# Shaping a minibinder against TonB

The target was TonB from Bryobacter aggregatus, an energy transducer of the bacterial envelope, possibly represented here by a single domain.

Target sequence: MQRKWDKPPQILSRVLAEYTAAAREKKIEGLVRLSVVIRADGSIGEVELVDSLDPGLDQKAIAAVQQWRCEPAQLDGEAVAAAATIEIAFQLPRSGPAPERPTIEVG

Starting design: QKFLSVEIGLDDDNGLEVSILKDRDYILYIYVYFYPIGSKPFSKKEYKKYRKKAKKALEKALKEQ

Backbone model:
Amino acid sequence: MQRKWDKPPQILSRVLAEYTAAAREKKIEGLVRLSVVIRADGSIGEVELVDSLDPGLDQKAIAAVQQWRCEPAQLDGEAVAAAATIEIAFQLPRSGPAPERPTIEVG
Amino acid sequence: QKFLSVEIGLDDDNGLEVSILKDRDYILYIYVYFYPIGSKPFSKKEYKKYRKKAKKALEKALKEQ
Repeated sequence: MQRKWDKPPQILSRVLAEYTAAAREKKIEGLVRLSVVIRADGSIGEVELVDSLDPGLDQKAIAAVQQWRCEPAQLDGEAVAAAATIEIAFQLPRSGPAPERPTIEVG
Repeated sequence: QKFLSVEIGLDDDNGLEVSILKDRDYILYIYVYFYPIGSKPFSKKEYKKYRKKAKKALEKALKEQ
């Protein structure tokens, strides 16, 4: 048997990162990539920043992930640690120019 | 505000969960790739492929909302 787990980890509770006002104003979009260990007790270990997008958004992503709770991976009825890569893609809505108030013309 | 998660099996040794948060002011896509301790992480090409697959699965699930 070459499998590493019978059951992968499962995220039970997550905190979602938020855009910073600065990043929203600068219209920064993209991915923050993090590396973590999900411990056998379901806690998140040290969060490593793998690919940075923006210092403010990076910190929001790290702080959010640090608060996650998981059901750990299982192998042969035993909880085991697992690794995870977490990519958080920050995206702003695509809106065209805001419509100006209509000018009423009598024609 | 809308949040949805979908689990995707990649293979026997790896898993992927994708989530979306749609807020009026922004959207998050959250991709969580599970793999065994000590295994190699995916290449950037592999991450791109799996994100595309995950996003399609998520969009399908959203149509049922």

This 65-residue binder had three strands and a helix. Its third strand paired, backbone to backbone, with the target strand running from Ala83 to Gln91. The first two strands lay near the target's Arg14 and Leu16, and the helix reached its Thr85 and Glu87. All structures and effects on binding here are a model's predictions, presumably reasonable but never measured.

## Trial 1: Ile30 to Val

The binder's Ile30, on the third strand, rested against the target's Trp68. Shortening it to Val was predicted to be damaging. Val still reached Trp68 and also met the target's Ile88, so the contacts leave the drop unexplained, though a smaller side chain may fill this hydrophobic spot less well.

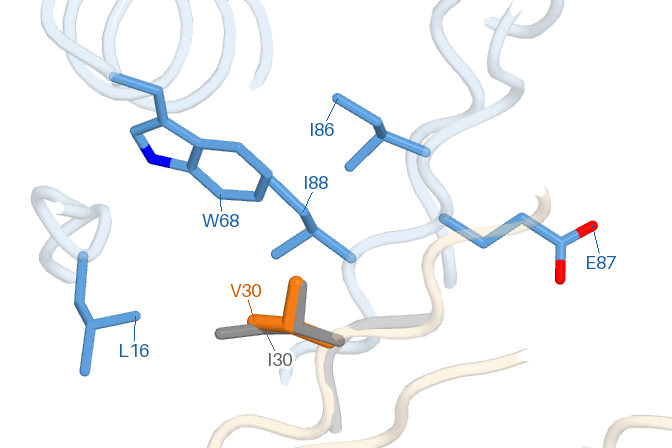
Ile30 to Val near the target's Trp68 and Ile88, with the old side chain gray, the new one orange and target residues blue. Each close-up shows one of several predicted models, with close polar atoms joined by dashes; a bond that most other predictions lack is treated as absent in the text.

## Trial 2: Glu17 to Met and Val32 to Ala

On the second strand, Glu17 formed a salt bridge with the target's Arg14, while Val32, on the third, nestled among its Ile11, Trp68 and Ile86. The double swap ranked lower. Met traded the bridge for contact with Ile11, and Ala only grazed the pocket. Either loss could have been responsible.

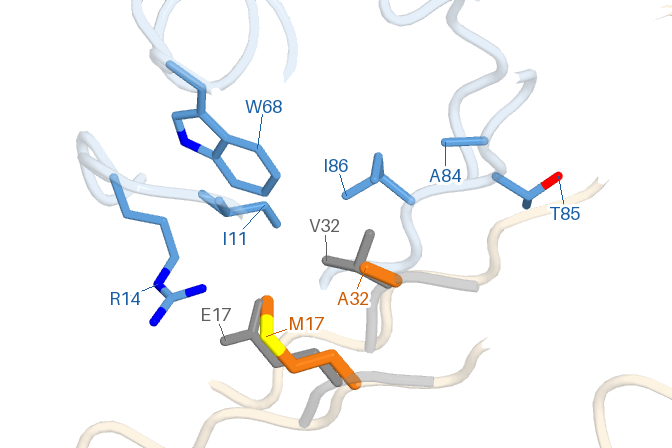
Glu17 to Met and Val32 to Ala, with the target's Ile11, Arg14, Trp68 and Ile86.

## Trial 3: Phe3 to Asn and Arg24 to Phe

The binder's Phe3, on the first strand, covered the target's Arg14 and Leu16; its loop residue Arg24 only brushed the target's Pro93. Together the swaps were predicted to be damaging. Neither new residue held a lasting contact. Losing the aromatic cover is a plausible cause, but it was not tested alone.

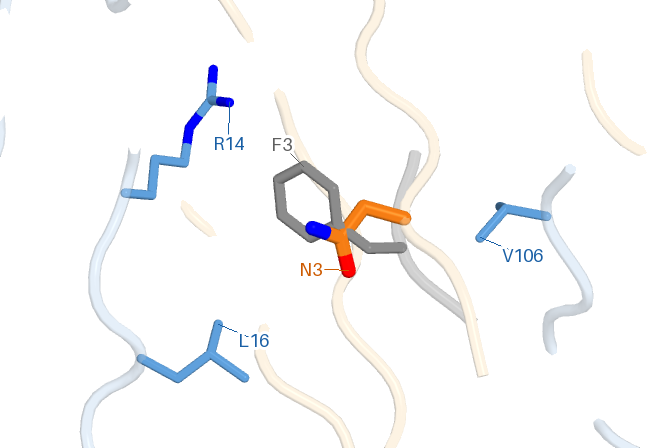
Phe3 to Asn beside the target's Arg14 and Leu16.

## Trial 4: Leu28 to Phe

Leu28, on the third strand, leaned against the target's Phe90. With Phe in its place, the design ranked lower. The ring met the target's Leu16 instead, and the binder's Ile27 lost its backbone hydrogen bond to Gln91, suggesting that the bulk loosened this end of the strand pairing.

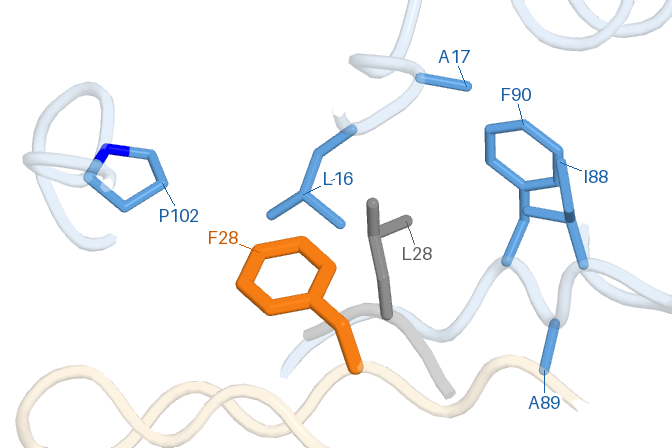
Leu28 to Phe among the target's Leu16, Ile88 and Phe90.

## Trial 5: Val32 to Ile and Arg51 to Tyr

Val32 occupied the pocket at the target's Trp68. The helix residue Arg51 touched the target's Leu31 and formed a salt bridge with its Glu87, despite the like-charged Arg33 nearby. The pair was predicted to be severely damaging. Ile kept the same neighbours, but Tyr gave up the bridge, and the binder's Tyr47 left the target's Thr85. This trial could not apportion the blame.

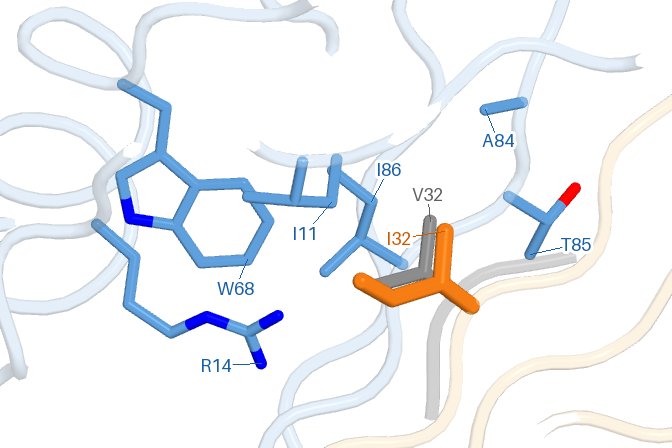
Val32 to Ile near the target's Ile11, Trp68 and Ile86.

## Trial 6: Tyr35 to Arg

Tyr35 ended the third strand, lying across the target's Ala83, Ala84 and Thr85. Arg was predicted to be advantageous, and this design became the current lead. It preserved the hydrogen bonds to the Ala83 backbone and to Thr85, while the binder's Arg51 settled against Glu87. A flexible polar side chain may suit this spot, although the contacts do not clearly explain the gain.

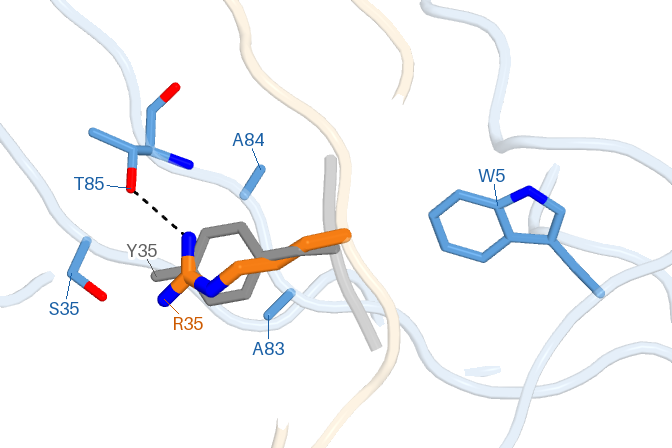
Tyr35 to Arg alongside the target's Ala83, Ala84 and Thr85.

## Trial 7: Asp12 to Lys

Asp12, in the loop after the first strand, had no persistent target contact. Reversing its charge with Lys was predicted to be tolerated, and the current lead stayed. Lys found no partner either, which probably explains the unchanged rank.

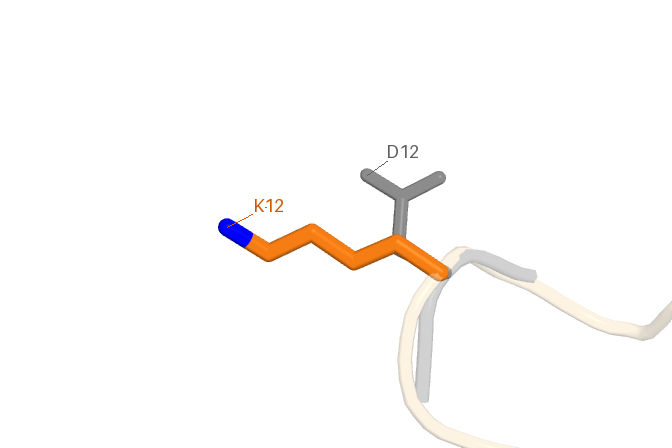
Asp12 to Lys, with no target residue close enough to draw.

## Trial 8: Lys44 to Glu

In the helix, Lys44 formed a salt bridge with the target's Asp51 while sitting near its positive Arg33. The Glu variant ranked about the same and was not kept. Glu bridged to Arg33 instead, so this mixed patch apparently offers a partner for either charge.

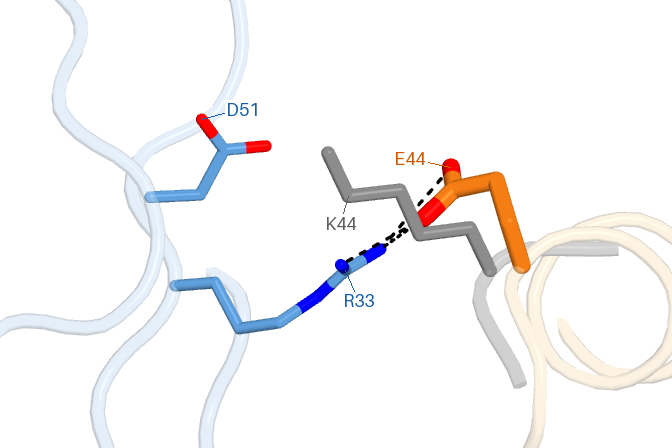
Lys44 to Glu near the target's Arg33 and Asp51.

## Trial 9: Leu58 to Val

Leu58 lay farther along the helix, without steady contact with the target. Swapping in Val ranked higher, and it joined Arg35 in the current lead. Val did not engage the target either. The contacts offer no explanation, though the helix may have settled differently against the binder's own strands.

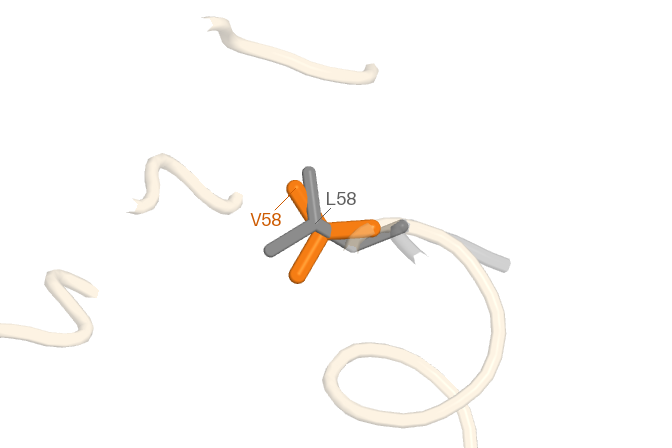
Leu58 to Val, with no target residue within drawing range.

## Trial 10: Asp12 to Lys

In the current lead, the binder's Asp12 just skimmed the target's Trp5. Lys was again predicted to be tolerated, and was not adopted. It skimmed Trp5 in the same way, so charge seemed to matter little in this setting.

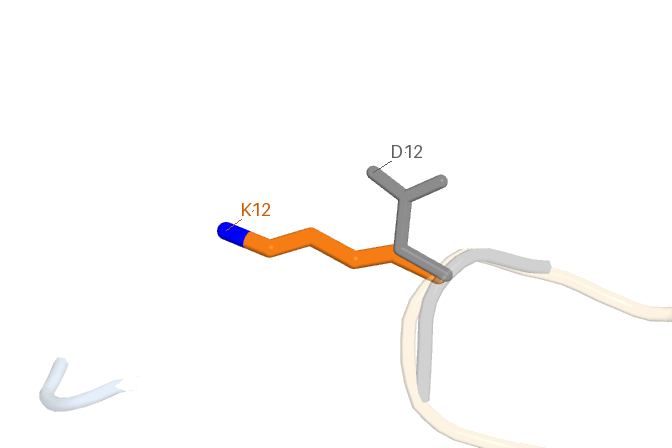
Asp12 to Lys, with no target residue near enough to show.

## Trial 11: Glu7 to Gly

Glu7, on the first strand, had hydrogen-bonded to the target's Gln10 at the start but now touched it only lightly. The prediction for Gly was damaging. That faint contact vanished, and since glycine favors strands poorly, a less stable sheet may also have contributed.

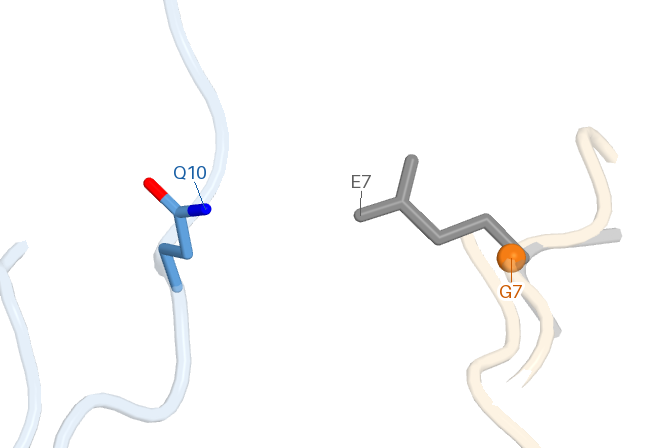
Glu7 to Gly opposite the target's Gln10.

## Trial 12: Ser19 to Phe

Ser19, on the second strand, hydrogen-bonded to the target's Arg14. Phe ranked far lower. Its ring lay against Arg14 and Leu16, but the binder's Ser5 lost its own bond to Arg14, and Phe3 lost Leu16. The ring probably crowded a patch that was already occupied.

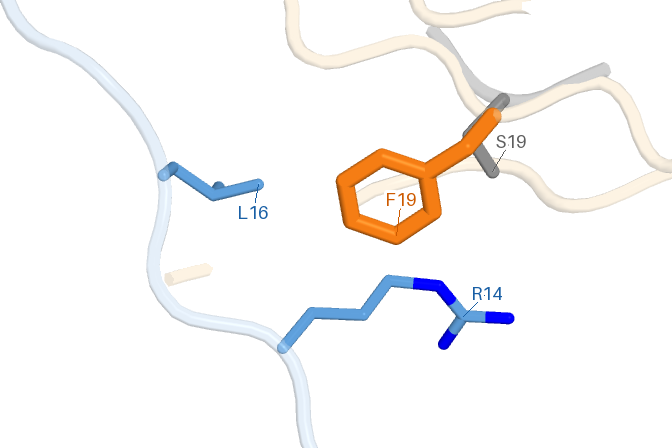
Ser19 to Phe beside the target's Arg14 and Leu16.

## Trial 13: Val32 to Ile

Val32, seated among the target's Ile11, Trp68 and Ile86, was now swapped alone. Ile was predicted to be severely damaging. It lost Ile86, and the binder's Pro36 slipped off the target's Trp5. The pocket seems too tight for one more carbon, so this swap may also account for much of the drop in trial 5.

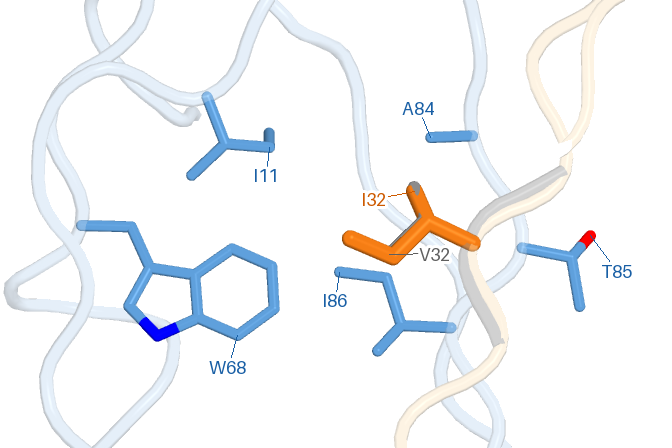
Val32 to Ile with the target's Ile11, Trp68 and Ile86.

## Trial 14: Ile37 to Met

Just past the third strand, Ile37 sat against the target's Val37, Ala81, Ala82 and Ala83. Met ranked lower. Its neighbours were identical, so any reason is tentative: a branched, less flexible side chain may fit this hydrophobic surface more snugly.

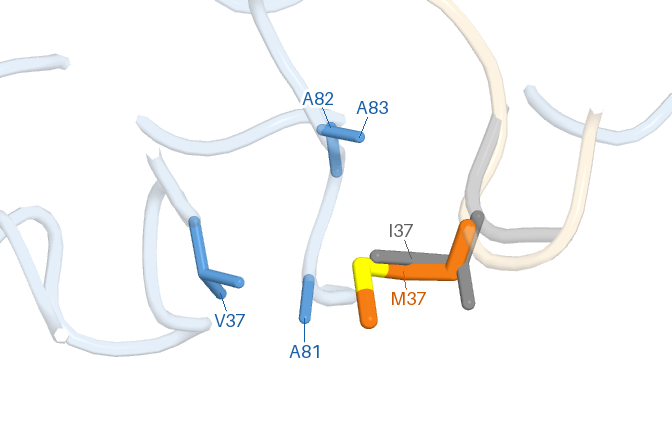
Ile37 to Met against the target's Val37 and Ala81 to Ala83.

## Trial 15: Phe3 to Trp and Ser5 to Trp

On the first strand, Phe3 covered the target's Arg14 and Leu16, and Ser5 hydrogen-bonded to Arg14. With both swapped to Trp, the design ranked far lower. Position 3 kept Leu16 and gained a backbone bond to the target's Val106, but neither ring engaged Arg14 well. Two large neighbours may have been too much for this patch.

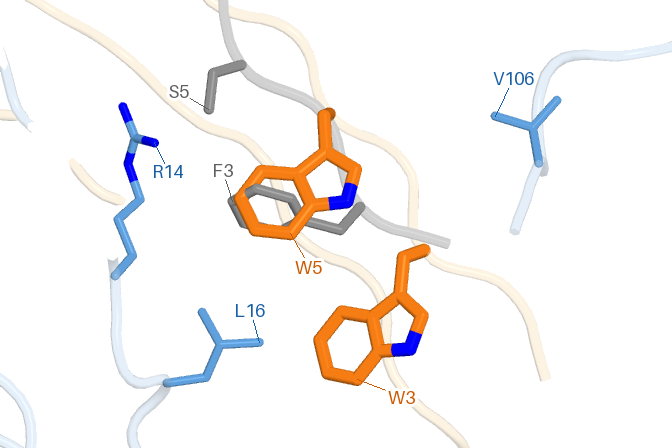
Phe3 to Trp and Ser5 to Trp near the target's Arg14, Leu16 and Val106.

## Trial 16: Asp12 to Lys and Ser19 to Phe

The binder's Asp12 grazed the target's Trp5, and its Ser19 bonded to Arg14. This combination was predicted to be severely damaging. Lys made no lasting contact, Phe met the target's Ile11 and Arg14, and the binder's Ser5 and Glu17 both lost Arg14. The earlier single swaps point to Phe19 as the likely cause.

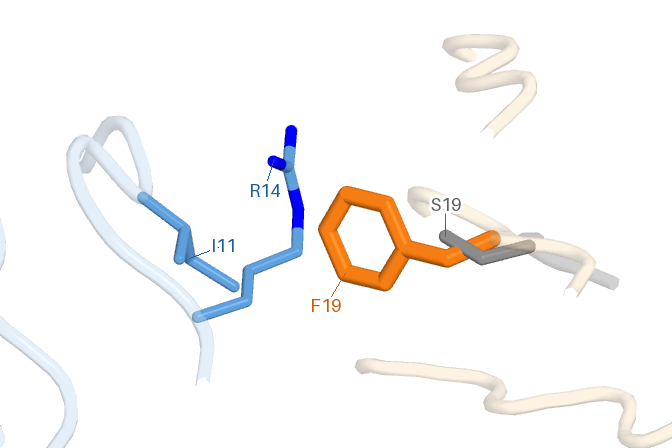
Ser19 to Phe with the target's Ile11 and Arg14.

## Trial 17: Leu21 to Gly and Tyr29 to Lys

Leu21, on the second strand, touched the target's Leu16, and Tyr29, on the third, paired with its Ala89 backbone. The two swaps together ranked far lower. Lys kept that pairing and added hydrogen bonds to the target's Gln91 and Glu105, but Gly abandoned Leu16. Lost hydrophobic contact or a weakened sheet may have outweighed the additions; neither swap was isolated.

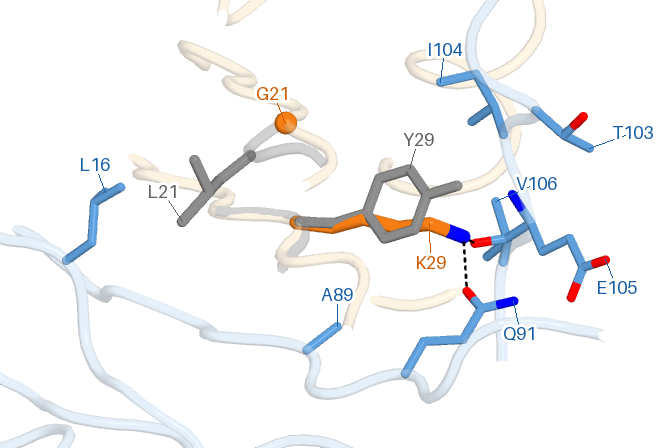
Leu21 to Gly and Tyr29 to Lys, with the target's Leu16, Ala89, Gln91 and Glu105.

## Trial 18: Gly9 to Trp and Gly15 to Phe

Gly9 and Gly15, on the first and second strands, had no regular contact with the target. Their replacement by Trp and Phe was predicted to be advantageous, and both entered the current lead. Trp9 lay against the target's Arg3, Trp5 and Pro8, and Phe15 also met Pro8. The binder's Asp12 gained a backbone bond to Lys4, although its Ser5 let go of Arg14. The rings probably filled vacant space along the target's N-terminal segment, but their separate shares are unknown.

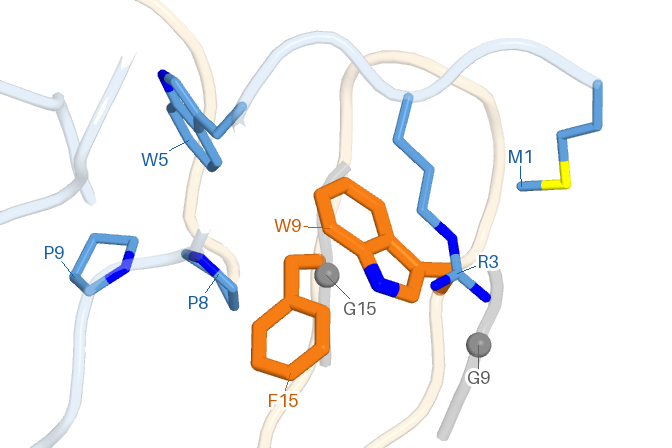
Gly9 to Trp and Gly15 to Phe near the target's Arg3, Trp5 and Pro8.

## Trial 19: Phe3 to Trp and Pro36 to Tyr

Phe3 rested on the target's Arg14 and Leu16, and the loop residue Pro36 on its Lys4 and Trp5. The resulting design ranked far lower. Both new residues kept the same partners, leaving the drop unexplained by contacts. Extra bulk or the loss of proline's rigidity could have mattered.

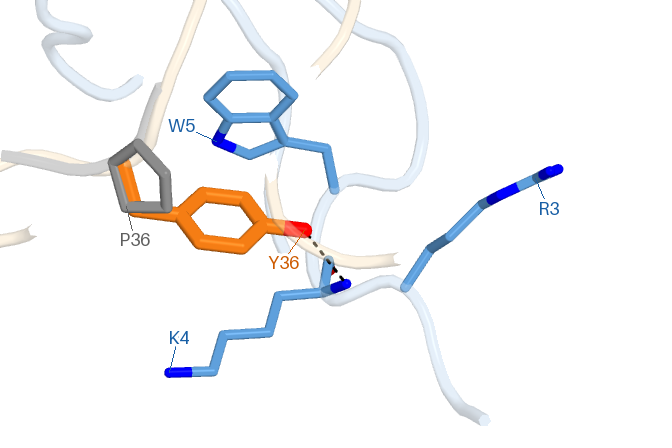
Pro36 to Tyr beside the target's Lys4 and Trp5.

## The resulting design

The best design came from trial 18 and carried Gly9 to Trp, Gly15 to Phe, Tyr35 to Arg and Leu58 to Val. It ranked far higher than the start, with a confidently predicted interface.

Final design: QKFLSVEIWLDDDNFLEVSILKDRDYILYIYVYFRPIGSKPFSKKEYKKYRKKAKKAVEKALKEQ

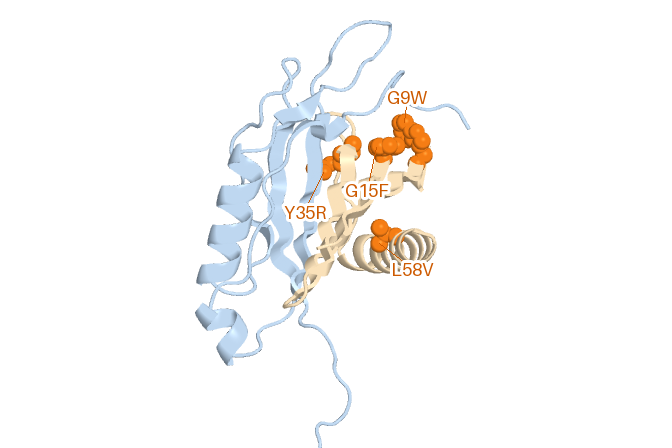
The final complex, with the target pale blue, the binder pale orange and side chains that differ from the start as orange spheres.

## What this target wants

The predictions favor a binder strand, here residues 27 to 35, paired with the target's Ala83 to Gln91 and lined with closely fitted hydrophobic side chains: Leu28, Ile30, Phe34, Ile37 just beyond the strand, and especially Val32. Arg was preferred to Tyr at 35, and Val to Leu at 58, away from the interface.

Aromatic rings at binder positions 9 and 15 were favored together, near the target's Pro8. Around the target's Arg14 and Leu16, the predictions support keeping Phe3, Glu17, Leu21 and a small polar Ser19, though only the last was tested alone. Binder position 44 accepted either charge, as did position 12 before the rings arrived.

The predictions argue against extra bulk at binder positions 19, 28 and 32, a shorter side chain at 30, Met at 37 and Gly at 7. Large rings appeared to help where space was vacant, but not where the interface was already filled.